Fitting an antibody to a phage regulatory protein

An arginine sits at the start of a short helix in a phage regulatory protein from Methylovorus glucosotrophus, just after a turn built from glycines. Our starting antibody Fv meets that arginine with both of its chains.

Target sequence: MFRMDKHQKNVVDQVISLIEGGRPALAAALDISEQAIHKWVKSGRIPTERVRDVEELINFQITRYEMRPDIYGTQPENKAA

Starting design: VH: QVQLVQSGAEMKKPGASVKVSCKASGYTFILALIHWVRQAPGQGLEWMGWIILDRDKTNYAQKFQDWVTMTRDTSINTAYMELRLRSDDTAVYYCARNNSGSSYDYLEDWGQGTLVTVSS VL: DIQMTQSPSFLSASVGDRVTITCRASQGIDSYLAWYQQKPGKAPKLLIYAASSLQRGVPSRFGGSGSGTEFTLTISSLQPEDFATYYCQQTFITPWTFGPGTKVEIK

Modelled complex:
Amino acid sequence: MFRMDKHQKNVVDQVISLIEGGRPALAAALDISEQAIHKWVKSGRIPTERVRDVEELINFQITRYEMRPDIYGTQPENKAA
Amino acid sequence: QVQLVQSGAEMKKPGASVKVSCKASGYTFILALIHWVRQAPGQGLEWMGWIILDRDKTNYAQKFQDWVTMTRDTSINTAYMELRLRSDDTAVYYCARNNSGSSYDYLEDWGQGTLVTVSS
Amino acid sequence: DIQMTQSPSFLSASVGDRVTITCRASQGIDSYLAWYQQKPGKAPKLLIYAASSLQRGVPSRFGGSGSGTEFTLTISSLQPEDFATYYCQQTFITPWTFGPGTKVEIK
Repeated sequence: MFRMDKHQKNVVDQVISLIEGGRPALAAALDISEQAIHKWVKSGRIPTERVRDVEELINFQITRYEMRPDIYGTQPENKAA
Repeated sequence: QVQLVQSGAEMKKPGASVKVSCKASGYTFILALIHWVRQAPGQGLEWMGWIILDRDKTNYAQKFQDWVTMTRDTSINTAYMELRLRSDDTAVYYCARNNSGSSYDYLEDWGQGTLVTVSS
Repeated sequence: DIQMTQSPSFLSASVGDRVTITCRASQGIDSYLAWYQQKPGKAPKLLIYAASSLQRGVPSRFGGSGSGTEFTLTISSLQPEDFATYYCQQTFITPWTFGPGTKVEIK
């Protein structure tokens, strides 16, 4: 069911909300523990080494520039190739 | 609206297997998790495991690891739980859907339950 | 595995009473706790998720609180239709263990 994110939800919450099976399914897809994803929820940050895998898993619905702007900066405004 | 409809009641002997079906409607099958939970007569709820419906991934409670097999048929949106039965496996077996749209986890939708009676 | 306990195991109360059911986890589970109501012959029904969030369609007399290891379900004014067994469940770490249940009877 389509629940809107609460106003204060971080990007990790938004990513998990796109996964039909929730946190357990995301953990299984990335081959990591559910507790690791809980730590992401609390910090509001997806670890740098996981950003690309998560981006691909959710079909780029949330991009690396949205997940970690502190690492990737603003999405380049390159024209479509 | 998500609906989970389970197969009908079964009567079995110890040593036989039972395969309970759970047909899902009202959501996509991709990365969805179906949990299986049982309840012996007059007893509490016992979590058995889950299956991700579009991947070859399952997670079983240790107690059931050698006894249960969870499978799916995505062409008909159906999950299955197969259990090799012992005399103490009489219970109602439920399927339940892992929620979506929240970072917290819970069992949002439940099937109606399937009574499996094991008698010698 | 995380063990869940509930108290009381059984209670009897009058219509209009305030009822409190306690659930305890053997280790910290943050707010990964759900409450379910089960009436005889029916599947469990989700009442509360994330320890304190009320599921859509559930009457406002139900409330949840707690985090970490101690949680409560409260029914602010018990109604005849609240005769049921109530289960907590931790959803922090697989296996997602249930509490043993609390049976509520109306006097």

Every structure here is computed, and so is every verdict on binding; nothing has been measured. Binder residues carry a VH or VL label, unlabelled residues belong to the target, and numbering runs sequentially along each chain.

The arginine is R23. VH covers the neighboring I19–G21 loop and the helix from P24 to A28, while VL reaches the next helix at E34, Q35, H38 and K42. Each step edits the template, meaning the best design so far.

1. Problem: VL Y32 lies against R23 and hydrogen-bonds to H38. VL F92 rests on Q35 and H38, its backbone bonded to R23. Do VL Y32F and VL F92H damage the interface? Solution: Yes, predicted binding suffers. VL F32 lacks the hydroxyl that bonded to H38, VL H92 keeps only its backbone bond, and VL T94 releases E34. Either edit could be responsible.

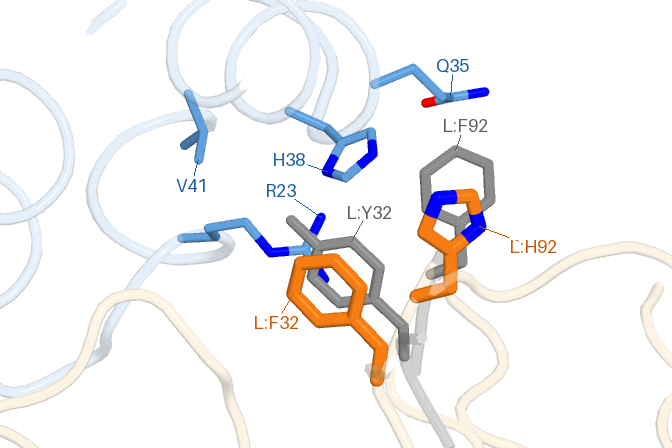
VL Y32F and VL F92H near R23, Q35 and H38, with old side chains gray, new ones orange and target residues blue. Throughout, dashed lines are the polar contacts of just the one model drawn; a bond that most other predictions lack is treated as absent in the text.

2. Problem: VL D30 touches H38 and forms a salt bridge with K42, while VL T94 bonds to E34 through both backbone and side chain. Would VL D30N with VL T94N help or hurt? Solution: Hurt, by prediction. Neutral VL N30 cannot make the salt bridge, and VL N94 loses the backbone bond to E34. Both losses may contribute.

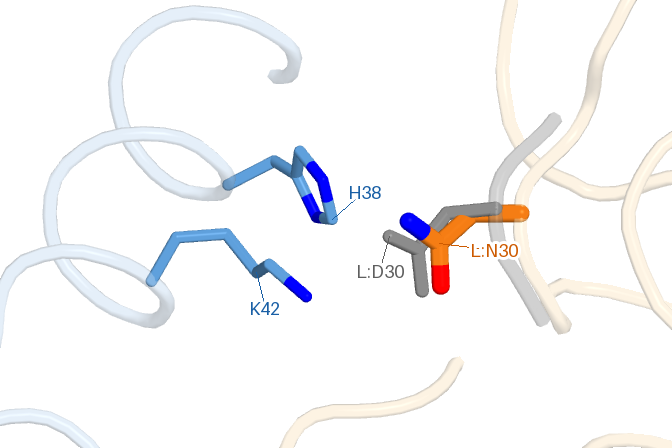
VL D30N beside H38 and K42.

3. Problem: VH T28 hydrogen-bonds to E20, and VL D30 pairs with K42. Verdict on VH T28H with VL D30W? Solution: Neutral in the model, so the template stays. VH H28 makes no lasting contact, but VL W30 lies against H38 and K42 and hydrogen-bonds to H38. The indole may make up for the missing salt bridge.

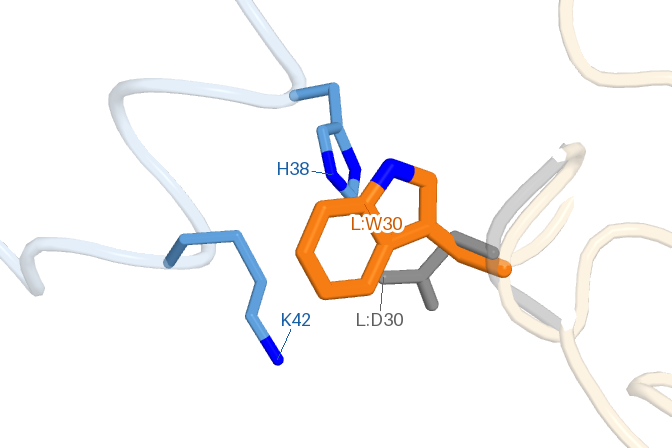
VL D30W beside H38 and K42.

4. Problem: What's the binding verdict on VL D30G alone, which removes the side chain facing H38 and K42? Solution: Unfavorable: weaker predicted binding. Glycine reaches neither residue, and the VL F92–Q35 and VH T28–E20 contacts also go. Unlike tryptophan, it offers nothing in the aspartate's place, which probably explains the difference.

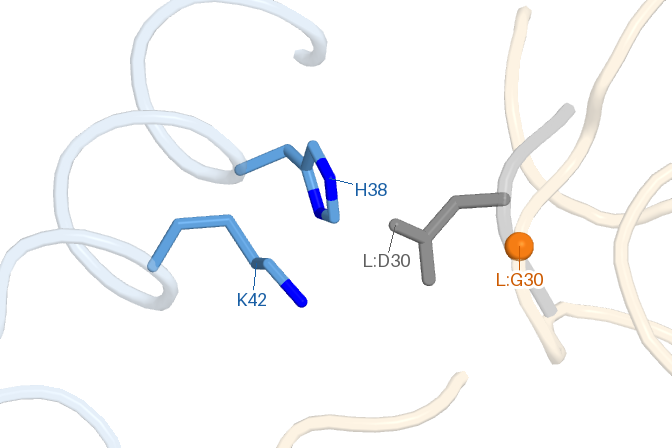
VL D30G with H38 and K42.

5. Problem: VH D105 touches P24 and holds R23 by a salt bridge and a bond to its backbone. VL T94 bonds to E34. Would VH D105E with VL T94D strengthen binding? Solution: No, it is expected to weaken. VH E105 keeps hold of R23, but VH L31 and VH N98 lose their bonds to G21. VL D94 also puts a negative charge beside E34, a likely source of repulsion.

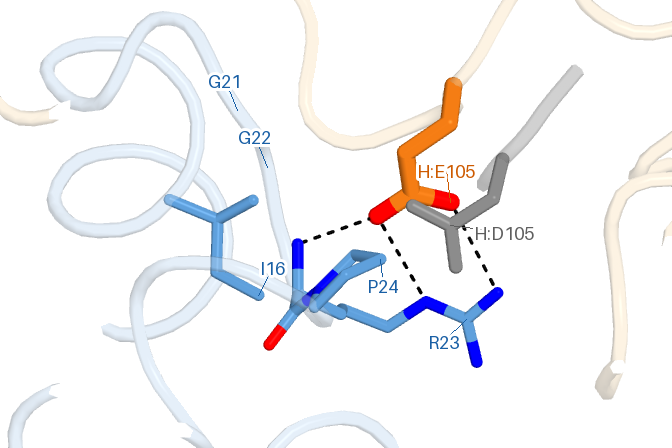
VH D105E among G21, G22, R23 and P24.

6. Problem: VH L31 nestles against I19, its backbone bonded to that of G21, and VL I93 touches Q35. Do VH L31Q and VL I93V harm the interface? Solution: Yes, modelled binding suffers. VL V93 still meets Q35, but VH Q31 only grazes E20 and G21, and VL T94 lets go of E34. A polar amide may be a poor match for nonpolar I19.

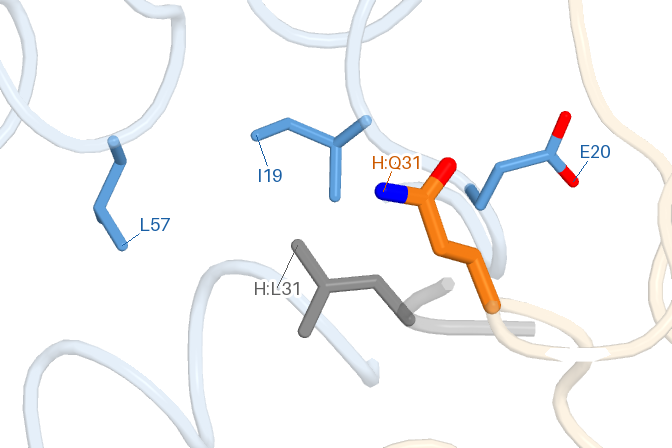
VH L31Q near I19, E20 and L57.

7. Problem: VH N98 sits against G21 and bonds to its backbone. VL F92 contacts R23, Q35 and H38. Would VH N98Y with VL F92Q help or hurt? Solution: Hurt, and badly, the prediction says. The complex has no reliable arrangement, so there are no new contacts to read. A rigid ring might crowd the glycine turn, but the edits cannot be separated.

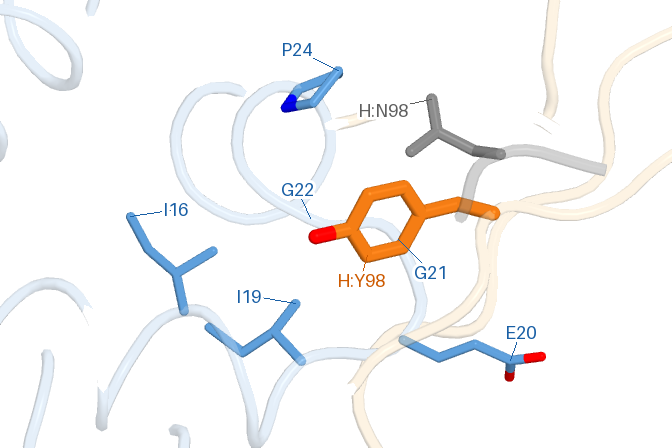
VH N98Y near I19, E20, G21 and G22.

8. Problem: VH L31 contacts I19 and G21, and VH W50 spans P24 and A28. Verdict on VH L31V with VH W50F? Solution: Detrimental in the model. VH V31 merely brushes E20, VH F50 reaches only P24, and VH I52 leaves A25. Both replacements stay hydrophobic but are smaller, suggesting that reach matters here too.

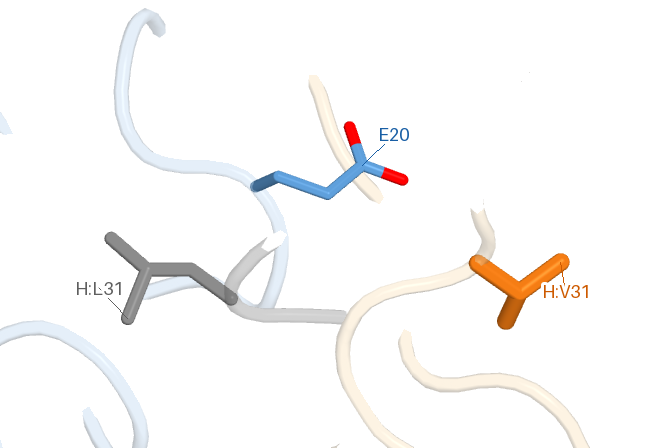
VH L31V near E20, with the old binder laid onto the new pose.

9. Problem: VH S100 leans on E20, and VL T94 bonds to E34. What's the binding verdict on VH S100L with VL T94D? Solution: Unfavorable: computed binding weakens. VH L100 still touches E20, while VL D94 again sets acid against acid at E34, and VL I93 leaves Q35. The recurring charge clash is the natural suspect, though it is never tested alone.

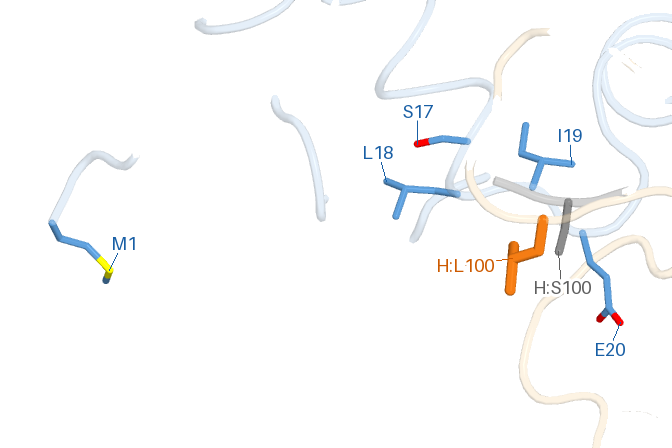
VH S100L near S17, L18, I19 and E20.

10. Problem: VH Y104 has no stable target contact, and VL S53 only skims K6. Would VH Y104F with VL S53T strengthen binding? Solution: Yes, it is predicted to get stronger, and this becomes the template. VH F104 and VL A50 settle against H7, while VL T53 touches K6 and hydrogen-bonds to H7. VH G101 gains a backbone bond to S17. Together the edits appear to recruit the target's N-terminal loop.

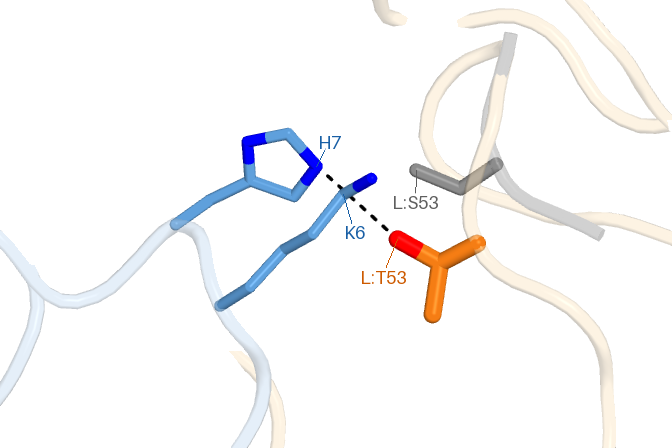
VL S53T beside K6 and H7.

11. Problem: VH A32 sits against E20, and VH R55 is at the edge of contact with A29. Do VH A32Y and VH R55I damage the interface? Solution: Yes, predicted binding suffers severely, and the model finds no trustworthy placement. Tyrosine may not fit where alanine meets the loop, although the loss of the arginine could also matter.

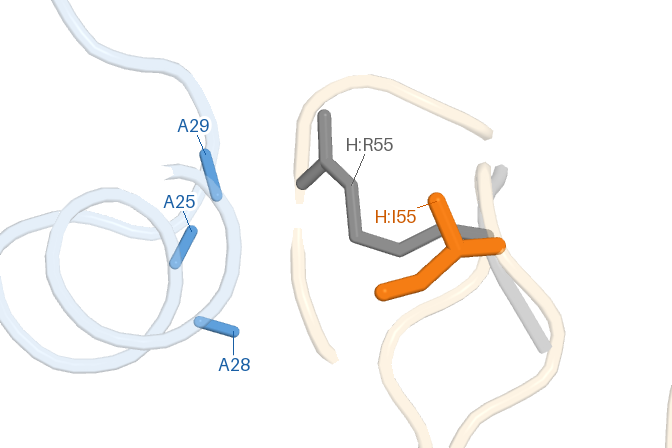
VH R55I near A25, A28 and A29, with the variant laid onto the earlier design's pose.

12. Problem: VL D30 still touches H38 and pairs with K42. Would VL D30L help or hurt? Solution: Hurt, by a large predicted margin. Leucine touches H38 but loses K42, and the VH S102–D5, VH F104–H7 and VH D105–P24 contacts disappear. Unlike aspartate or tryptophan, its side chain cannot make a polar link. That may explain the direction, though the local contacts hardly explain the size.

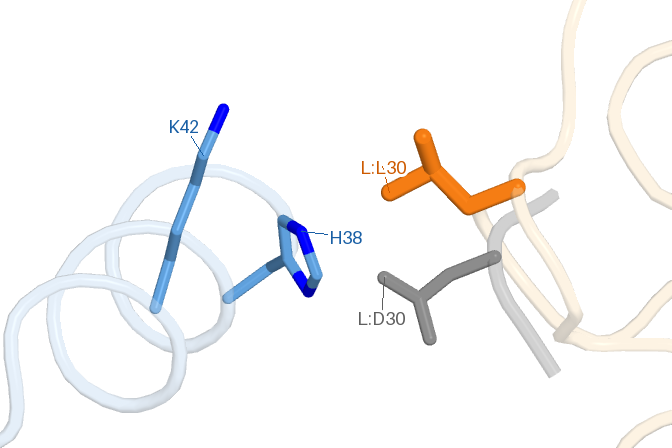
VL D30L beside H38 and K42.

13. Problem: VH F29 has no regular partner on the target, and VH N98 bonds to the G21 backbone. Verdict on VH F29S with VH N98R? Solution: Beneficial in the model, and both edits enter the template. VH S29 hydrogen-bonds to E20, while VH R98 bonds to the I19 and E20 backbone and lies against G22. VH R97 also reaches E20, though VL Y32 loses its H38 bond. Hydrogen-bond donors plausibly suit this acidic, carbonyl-lined turn, but the credit is shared.

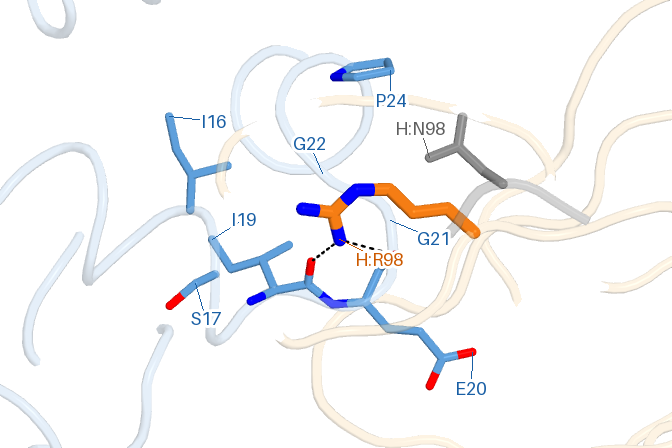
VH N98R near I19, E20, G21 and G22.

14. Problem: VH I52 rests on A25. What's the binding verdict on VH I52F? Solution: Favorable: stronger predicted binding, and the edit joins the template. The ring covers both A25 and A28, VH K57 gains a salt bridge with D31, and VH L31 gives up A25. Small alanines probably leave room for a broad nonpolar side chain to lie along the helix.

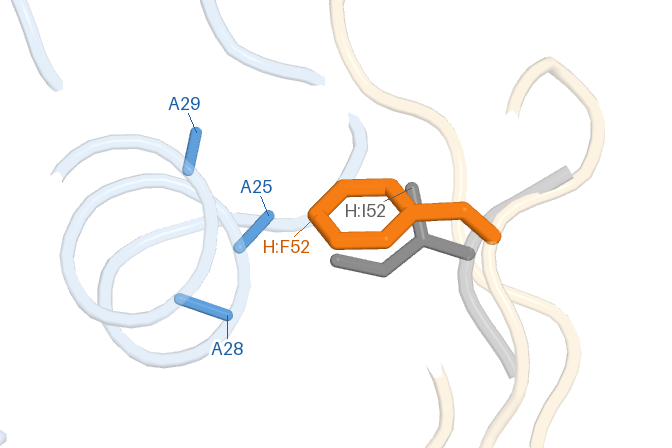
VH I52F beside A25, A28 and A29.

15. Problem: VL F92 now rests on H38, with its backbone bonded to R23. Would VL F92L strengthen binding? Solution: No, it is expected to stay about the same, and the template is unchanged. Leucine keeps both contacts, and VL Y32 comes against H38. An aromatic ring seems unnecessary here.

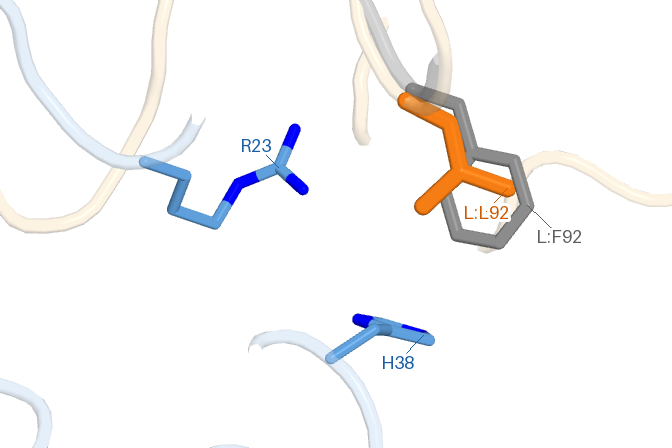
VL F92L with R23 and H38.

16. Problem: VH R98 bonds to the I19 and E20 backbone and touches G22. Does VH R98K damage the interface? Solution: No, predicted binding holds, though without a gain the template keeps arginine. Lysine only brushes I16, I19, E20 and G22, while VH L31 regains A25. A flexible, positive side chain may matter more than arginine's particular bonds.

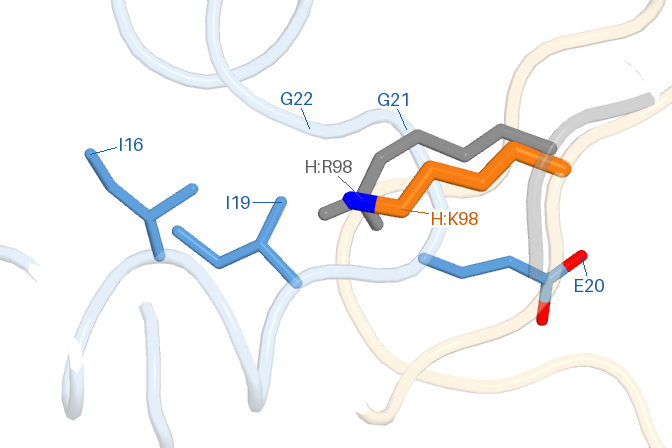
VH R98K near I16, I19, E20 and G22.

17. Problem: VL F92 still contacts H38 and R23. Would VL F92M help or hurt? Solution: Neither, really, by prediction, so phenylalanine stays. Methionine preserves the same contacts, as leucine did. A sizeable nonpolar side chain seems sufficient, whereas polar histidine and glutamine appeared only in pairs that fared worse.

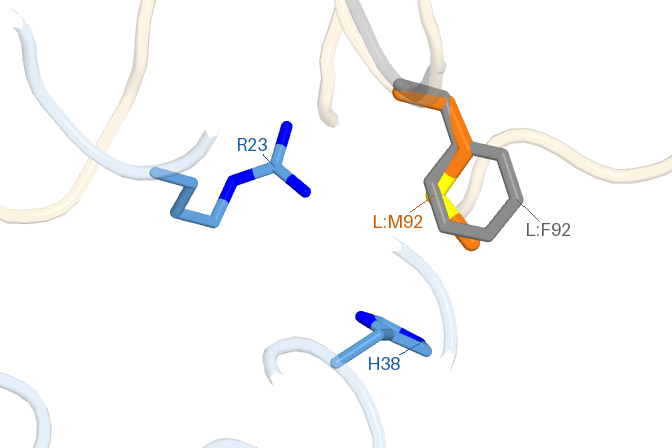
VL F92M with R23 and H38.

18. Problem: VH T28 now only grazes E20, and VH G101 bonds backbone to backbone with S17. Verdict on VH T28I with VH G101N? Solution: Neutral in the model, and neither is kept. VH I28 remains peripheral, while VH N101 trades the backbone bond for glancing contacts with R3, D5, Q8 and S17. Both positions seem to tolerate change.

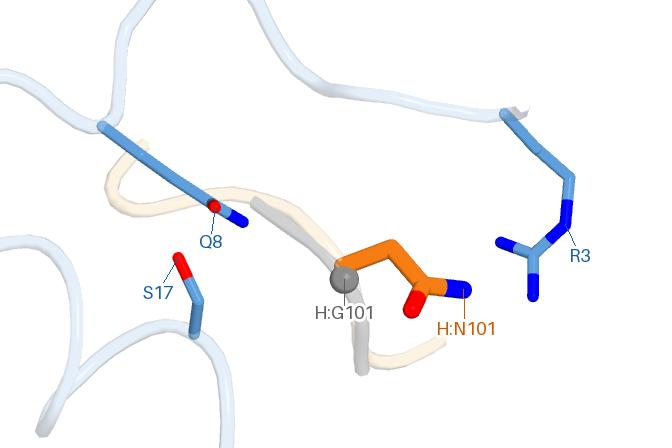
VH G101N near R3, Q8 and S17.

The best design overall comes from step 14 and carries VH F29S, VH I52F, VH N98R, VH Y104F and VL S53T. Its modelled interface is confident, and its predicted binding is far better than the start's.

Final design: VH: QVQLVQSGAEMKKPGASVKVSCKASGYTSILALIHWVRQAPGQGLEWMGWIFLDRDKTNYAQKFQDWVTMTRDTSINTAYMELRLRSDDTAVYYCARRNSGSSFDYLEDWGQGTLVTVSS VL: DIQMTQSPSFLSASVGDRVTITCRASQGIDSYLAWYQQKPGKAPKLLIYAASTLQRGVPSRFGGSGSGTEFTLTISSLQPEDFATYYCQQTFITPWTFGPGTKVEIK

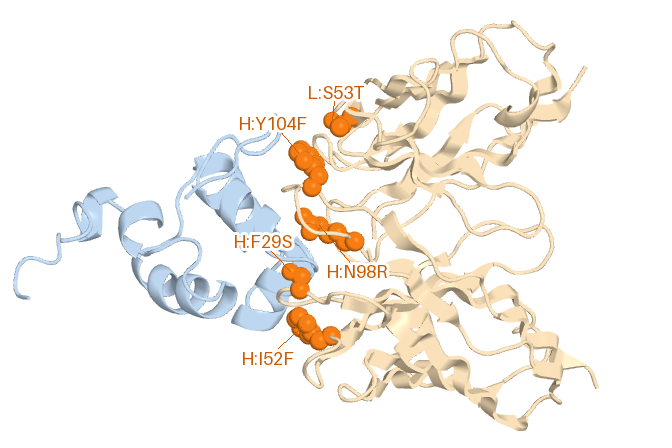
The whole final complex, with the target pale blue, the binder pale orange and the side chains that differ from the start as orange spheres.

So what does this target want? The predictions favor a binder that holds R23 with an acid at VH 105 and the backbone of VL 91 and 92. Around the I19–G22 turn, they favor leucine at VH 31, and serine at VH 29 together with arginine or lysine at VH 98. The P24–A28 face suits broad aromatics, VH W50 and VH F52, and H7 suits VH F104 paired with VL T53.

On the next helix, they favor VL T94 at E34, a sizeable nonpolar residue at VL 92 against H38, and a side chain at VL 30 that reaches K42 and makes a polar link, as aspartate does and tryptophan may.

The clearest things to avoid are glycine and leucine at VL 30. On the evidence of paired edits only, the predictions also disfavor an acid at VL 94, glutamine or valine at VH 31, polar residues at VL 92, and tyrosine at VH 32 or VH 98.